Designing a nanobody against RelE

The site on RelE, the toxin of a bacterial addiction module, posed a problem of mixed chemistry. Strand backbone called for hydrogen-bonding partners, while the neighbouring helices set greasy side chains among charged ones. A binder had to cover the nonpolar surface without leaving polar groups buried and unpaired.

Target: MKVTFAAGASGRSYFEKFIEGLSVQDRAVVLAVFKDIQDHGFDAKGCEFRPIEGKLWEIKIRAPTGGYRFFYAMFATGHIHVLHSYKKQGRKAPVKELEVARKRLREDLGHEK

Starting nanobody: QVQLQESGGGLVQPGGSLRLSCSASGSSFIILVWGWYRQALGKQRELVANISLDGRTNYIDSVKGRFTISRDNAKNMVYLQMNSLKPEDTAVYFCNAEAVRIGGEFKFNDYWGQGTQVTVSS

A model of the two together, with the target as the first chain:
Amino acid sequence: MKVTFAAGASGRSYFEKFIEGLSVQDRAVVLAVFKDIQDHGFDAKGCEFRPIEGKLWEIKIRAPTGGYRFFYAMFATGHIHVLHSYKKQGRKAPVKELEVARKRLREDLGHEK
Amino acid sequence: QVQLQESGGGLVQPGGSLRLSCSASGSSFIILVWGWYRQALGKQRELVANISLDGRTNYIDSVKGRFTISRDNAKNMVYLQMNSLKPEDTAVYFCNAEAVRIGGEFKFNDYWGQGTQVTVSS
């Protein structure tokens, strides 16, 4: 599975900034799960894949200090593009987090054309 | 890319001590596992010690109690404190990093330093 990350104008991915803010134990779990996704695709362990709306999907990861969510889209067969990352604070994704993912999907899907 | 630079090797008498260091430079990477390997003349490269991102360590039996691996995640540094050195510890020591790049595409790679000579001799 090819895994790519949405990036800002500087070229630094939003995922990288998010990961830098995590505790070392949570960071280790998240990165290990993404490695397993790269190696095993949707058979990866330690996560769940959930449809949200349209092309938007969600990866759910439980880590030692809390739950994490990653909005993504399939850009091609065998290619996941991660749009937005956040730490879960309730049952539902906050509308704000979903709006960020929608915006980035529109921006990055245009480049794939 | 990630570039590794070792330092701290040299000549020391039996029973002496050395501290090896390795630094990583580059952009948009995280080191999951640091390792120290050694290769004596005419022998295969062997693991000496490794340390994971969360601080778990492993050592080969011949160095347990004498060598201590540690890491500084903020500085992207790994250290090998070598005490009670023996002639059998003479080798080129290599740092190794199992790292992930996360700047655009998720890429997992091994990276190696060029090595530093440790010689334990009277």

All structures and binding outcomes here were computed, not measured. Numbering runs sequentially along each chain, not by an antibody scheme.

At the start, the binder's CDR3 loop formed backbone hydrogen bonds with the target's Val3 and Phe5, while CDR1 and CDR2 met the helix carrying the target's Arg27 and Leu31. Each step made replacements in the baseline, the best design up to that point.

Step 1. With I102P and G103L in CDR3, the binder was predicted to bind worse. Its Ile102 had nestled among the target's Phe5, Phe15, Glu16 and Ile19, and proline lost touch with Phe5 and Ile19. The binder's Leu103 reached the target's Arg12 and Glu16, but charged residues probably offered leucine little. The baseline stayed.

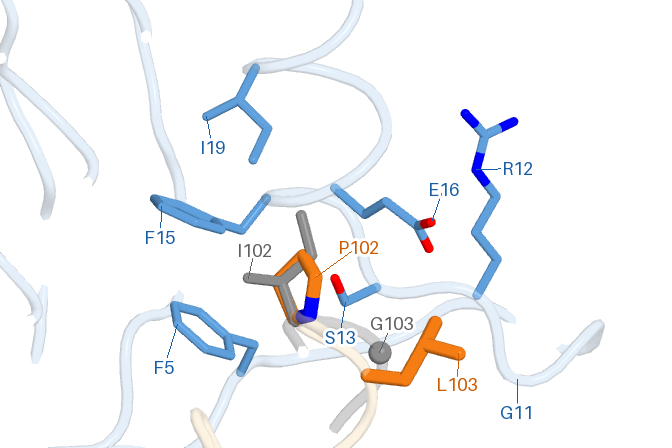
I102P and G103L near the target's Phe5, Arg12, Phe15 and Glu16, with old side chains gray, new ones orange and target residues blue. Here and below, any dashes link polar atoms that lie close in one sampled model; some don't hold up in repeat predictions, and the text doesn't count them.

Step 2. For F108Y in CDR3, the computed result was a gain in binding. Both rings lay against the target's Lys35, so the contacts did not explain the difference, though a hydroxyl may suit such polar surroundings. This variant became the baseline.

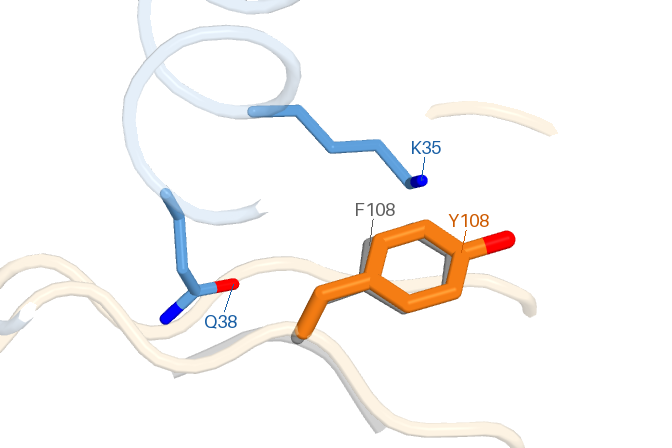
F108Y beside the target's Lys35 and Gln38.

Step 3. When I102L, G103L, G104V and E105Q were made in CDR3, predicted binding was poorer. The binder's Leu102 traded the target's Ile19 for Leu31, and its Phe106 lost a hydrogen bond to the target's Gln38. Its Gln105 still met the target's Lys2 and Thr4, but without a negative charge to complement the lysine. No single cause could be isolated, and the set was dropped.

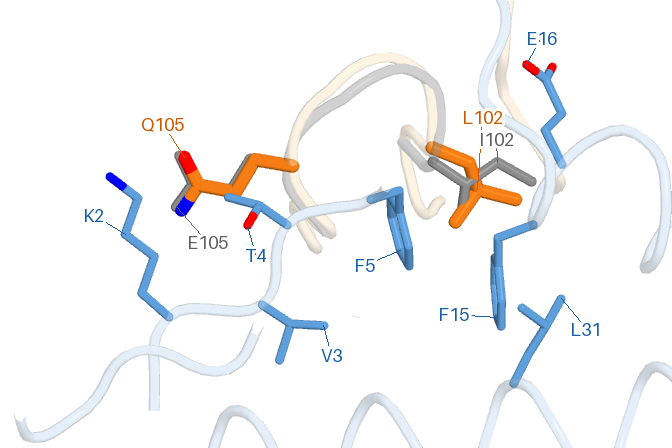
I102L and E105Q with the target's Lys2, Thr4, Phe5, Phe15 and Leu31.

Step 4. In terms of modelled binding, I102T alone made the binder inferior to the baseline. Threonine preserved the backbone hydrogen bond to the target's Ser13 but, of isoleucine's packing partners, retained only Phe15. The smaller, more polar side chain presumably covered this patch less well, and isoleucine stayed.

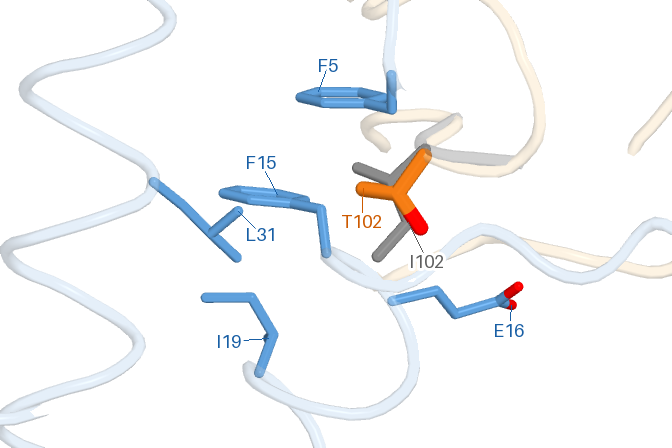
I102T among the target's Phe5, Phe15, Glu16 and Ile19.

Step 5. The predicted outcome for I102T, G103R, G104Y and D110E, all in CDR3, was a gain. The binder's Arg103 hydrogen-bonded to the target's Ser13, which glycine had only grazed, and its Tyr104 kept the backbone pairing with the target's Phe5. Binder Thr102 touched the target's Phe5 and Phe15, while binder Glu110 made no lasting contact. Elsewhere, the binder's Asp54 met the target's Ala28, and its Ser28 lost a hydrogen bond to the target's Glu16. Since I102T alone had lost ground, its companions probably compensated or changed its setting. All four were carried forward.

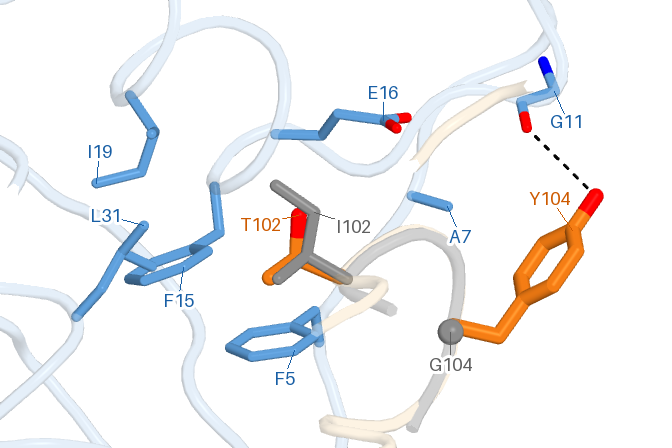
I102T and G104Y near the target's Phe5, Ala7, Gly11 and Phe15.

Step 6. The variant with S28P and L32N in CDR1 and E105R and Y108V in CDR3 underperformed the baseline in predicted binding. The binder's Arg105 put a positive charge near the target's Lys2, and its Asn32 gave up leucine's contact with the target's Leu31. The binder's Val100 also slipped off that residue. Repulsion and lost hydrophobic cover were both plausible causes, and nothing was kept.

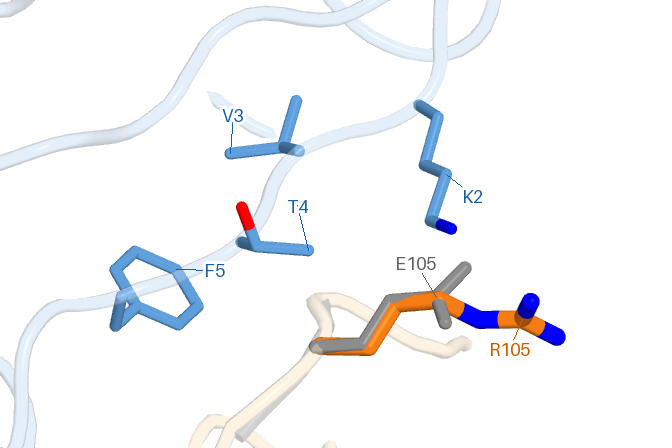
E105R beside the target's Lys2, Val3, Thr4 and Phe5.

Step 7. With L53G in CDR2, the binder was expected to bind worse. Leucine had rested against the target's Val24, Arg27 and Ala28, whereas glycine hardly reached the helix, and the binder's Asp54 lost the target's Ala28 too. New contacts from the binder's Tyr104 to the target's Ala7 and Gly11 apparently could not compensate. Leucine was retained.

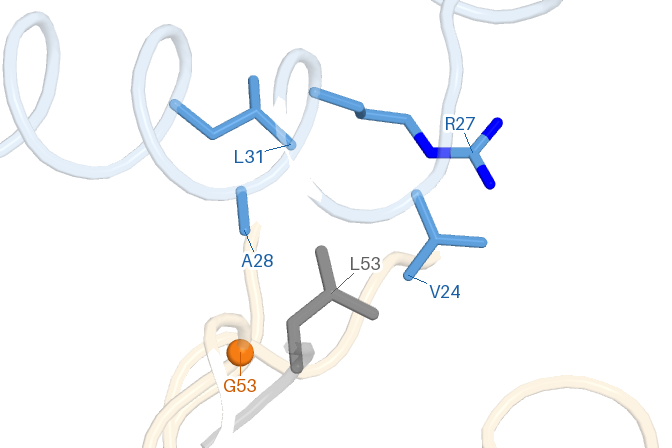
L53G facing the target's Val24, Arg27 and Ala28.

Step 8. For I30L and L32Y in CDR1 with R103Y and E105L in CDR3, the result was a large predicted loss. The complex could not be modelled reliably, so the new contacts were unknown. The replacements had altered both CDR1 residues lying against the target's Leu31, along with the binder's partners for the target's Ser13 and Lys2. The baseline stood.

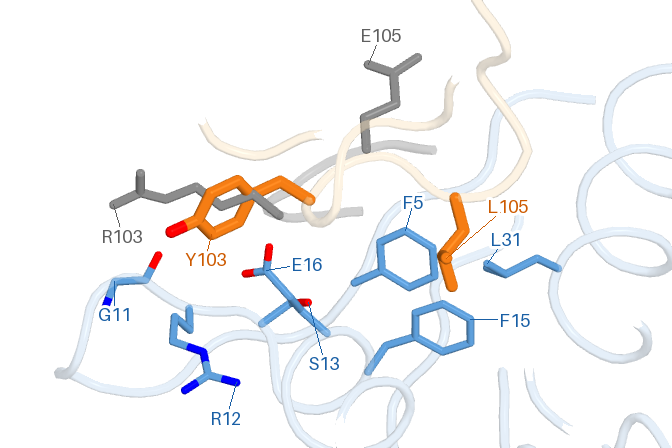
E105L and R103Y, laid onto the earlier design's pose, with the target's Phe5, Arg12, Ser13 and Glu16.

Step 9. When R103P was made alone in CDR3, computed binding was far poorer. Arginine's hydrogen bonding to the target's Ser13 vanished, leaving proline only brushing that loop. Proline lacks a backbone NH and restricts the chain's shape, and either property could have disrupted the pairing. Arginine stayed.

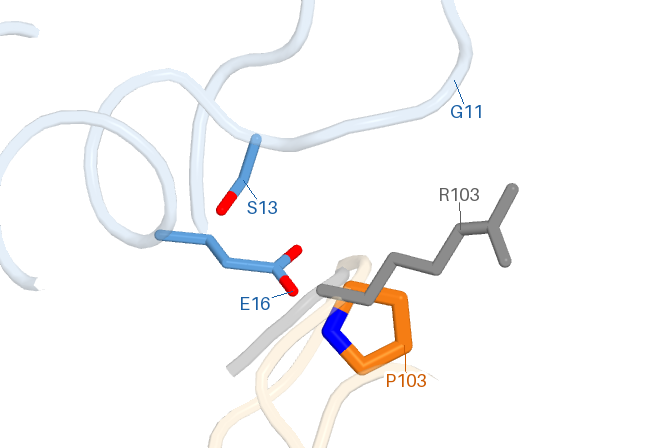
R103P beside the target's Gly11, Ser13 and Glu16.

Step 10. In predicted binding, S28L in CDR1 and Y108M in CDR3 left the binder inferior to the baseline. The binder's Ser28 had only skimmed the target's Glu16, and leucine found no stable partner. Methionine still met the target's Lys35, perhaps less favorably than a flat ring, but the contacts gave no clear explanation. Neither was kept.

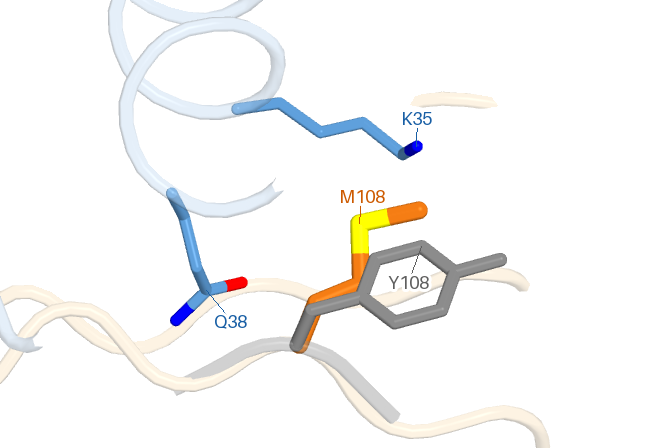
Y108M next to the target's Lys35 and Gln38.

Step 11. The computed binding outcome for V33N in CDR1 and K107T in CDR3 was a gain. Binder position 33 had no persistent target contact before or after, and the binder's Thr107 only grazed the target's Gln38, so direct contacts explained little. Removing a positive charge in the region of the target's Lys2 and Lys35 may have helped, as might a change in loop shape. Both entered the baseline.

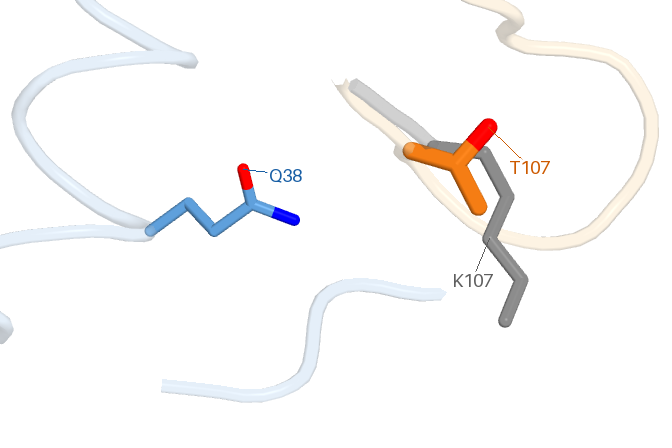
K107T near the target's Gln38.

Step 12. The variant with L32M in CDR1 and T102N, T107P and Y108E in CDR3 fell far below the baseline in predicted binding. No dependable arrangement of the complex emerged. Asparagine may have been too polar for the target's Phe5 and Phe15, or proline may have distorted the loop beside the binder's Phe106, but neither idea was tested alone. The set was discarded.

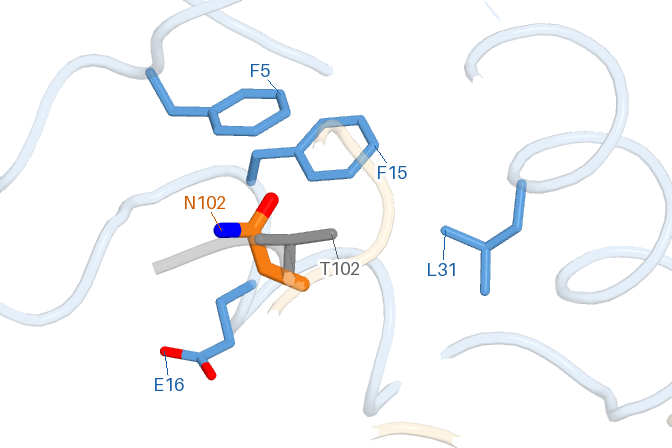
T102N, laid onto the earlier design's pose, with the target's Phe5, Phe15, Glu16 and Leu31.

Step 13. With T102L and F106A in CDR3, the binder was predicted to bind far worse. Its Phe106 had sat among the target's Val3, Phe5, Phe34, Lys35 and Gln38. Alanine kept the backbone pairing with Val3 but packed against Phe5 alone. The binder's Leu102 added contact with the target's Glu16, while its Arg103 lost the bond to the target's Ser13. Vacating the ring's space was the likeliest cause, and the baseline held.

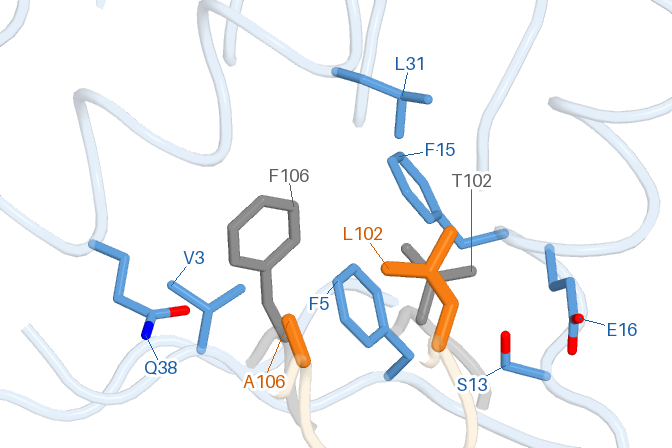
F106A and T102L with the target's Val3, Phe5, Phe15 and Gln38.

Step 14. For S28V and I30K in CDR1 with R103Q and Y108W in CDR3, modelling gave a large loss in binding. The binder's placement was too uncertain to read contacts from. Its Ile30 had touched the target's Leu31, where lysine would bring a charge to a greasy surface near the target's Arg27, though any of the replacements could have contributed. None was kept.

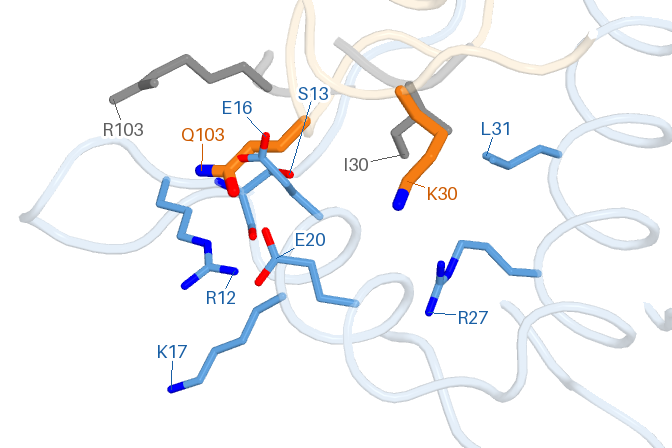
R103Q and I30K, laid onto the earlier design's pose, with the target's Ser13, Glu16, Arg27 and Leu31.

Step 15. When L53W and D54F in CDR2 were combined with R103H and F106N in CDR3, expected binding was far poorer. The binder adopted a different pose, with its Phe54 against the target's Ala32, Val33, Lys45 and Gly46. Its His103 made no bond to the target's Ser13, and its Asn106 retained only the target's Phe5. The new aromatic contacts apparently could not replace the CDR3 anchoring, and the baseline remained.

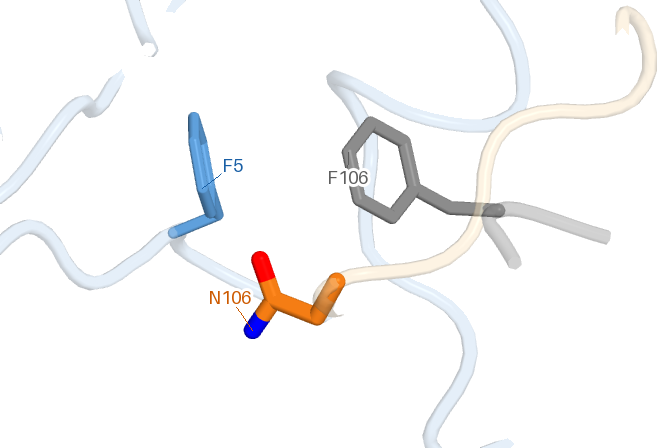
F106N and the target's Phe5, with the old binder laid onto the new pose.

Step 16. In terms of predicted binding, D54Y in CDR2 made the binder far inferior to the baseline. Aspartate had sat against the target's Ala28, whereas tyrosine only skimmed Val24, Gln25 and Ala28, and the binder's Leu53 lost the target's Arg27. The ring may have been too bulky to let CDR2 settle on the helix, or the negative charge may have mattered. Aspartate stayed.

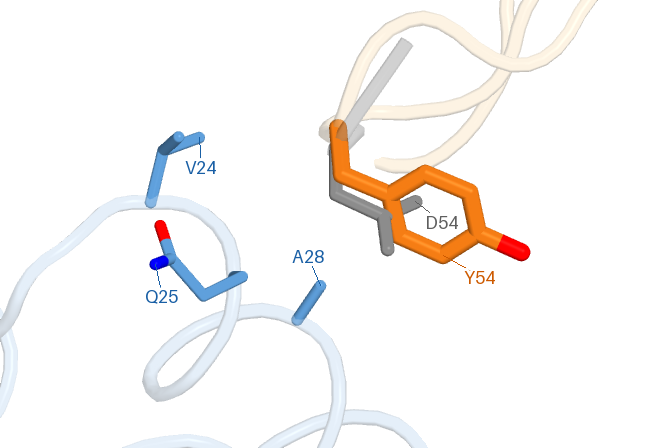
D54Y facing the target's Val24, Gln25 and Ala28.

Step 17. The modelled outcome for D54E in CDR2 with T102F, E105W and Y108S in CDR3 was a large loss. The binder's Phe102 reached further, adding the target's Glu16, Ile19 and Leu31, and its Ser108 hydrogen-bonded to the target's Gln38. However, the binder's Trp105 lost the target's Lys2, and its Val100 lost the target's Leu31. The added contacts seemingly did not offset these losses, and the set was dropped.

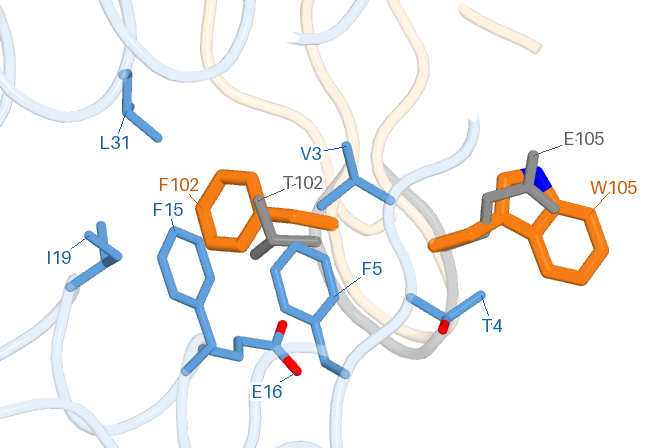
T102F and E105W with the target's Thr4, Phe5, Phe15, Ile19 and Leu31.

The best design was the baseline from step 11, carrying V33N, I102T, G103R, G104Y, K107T, F108Y and D110E. It was predicted to bind far better than the start, with a confidently modelled interface.

Final nanobody: QVQLQESGGGLVQPGGSLRLSCSASGSSFIILNWGWYRQALGKQRELVANISLDGRTNYIDSVKGRFTISRDNAKNMVYLQMNSLKPEDTAVYFCNAEAVRTRYEFTYNEYWGQGTQVTVSS

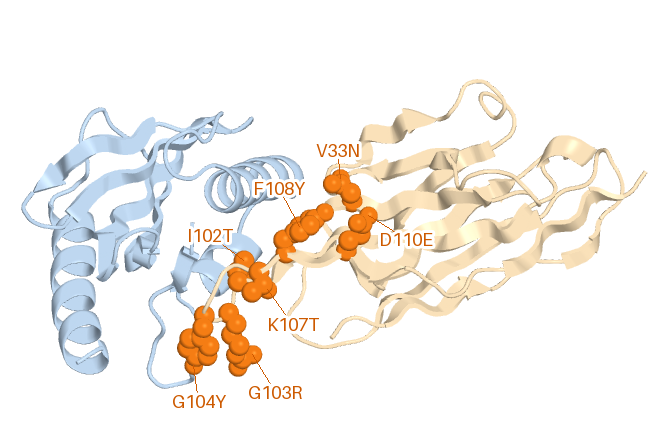
The final complex, with the target pale blue, the binder pale orange and side chains that differ from the start shown as orange spheres.

The predictions favored a CDR3 whose backbone paired with the target's Phe5 and Val3 through binder Tyr104 and Phe106, with the Phe106 ring seated beside the target's Phe34. They favored binder Arg103 at the target's Ser13, an acidic residue at binder position 105 near the target's Lys2, and binder Tyr108 against the target's Lys35. Threonine served at binder position 102, but only alongside other replacements. On the helix, they favored aliphatic side chains at binder positions 30, 32 and 100 around the target's Leu31, with binder Leu53 and the compact Asp54 at the target's Ala28.

The clearest things to avoid in the binder, each tested alone, were proline at 103, glycine at 53 and tyrosine at 54. Combined replacements also argued, less firmly, against shrinking the binder's Phe106, placing a positive charge at its position 105, or putting polar residues against the target's Leu31.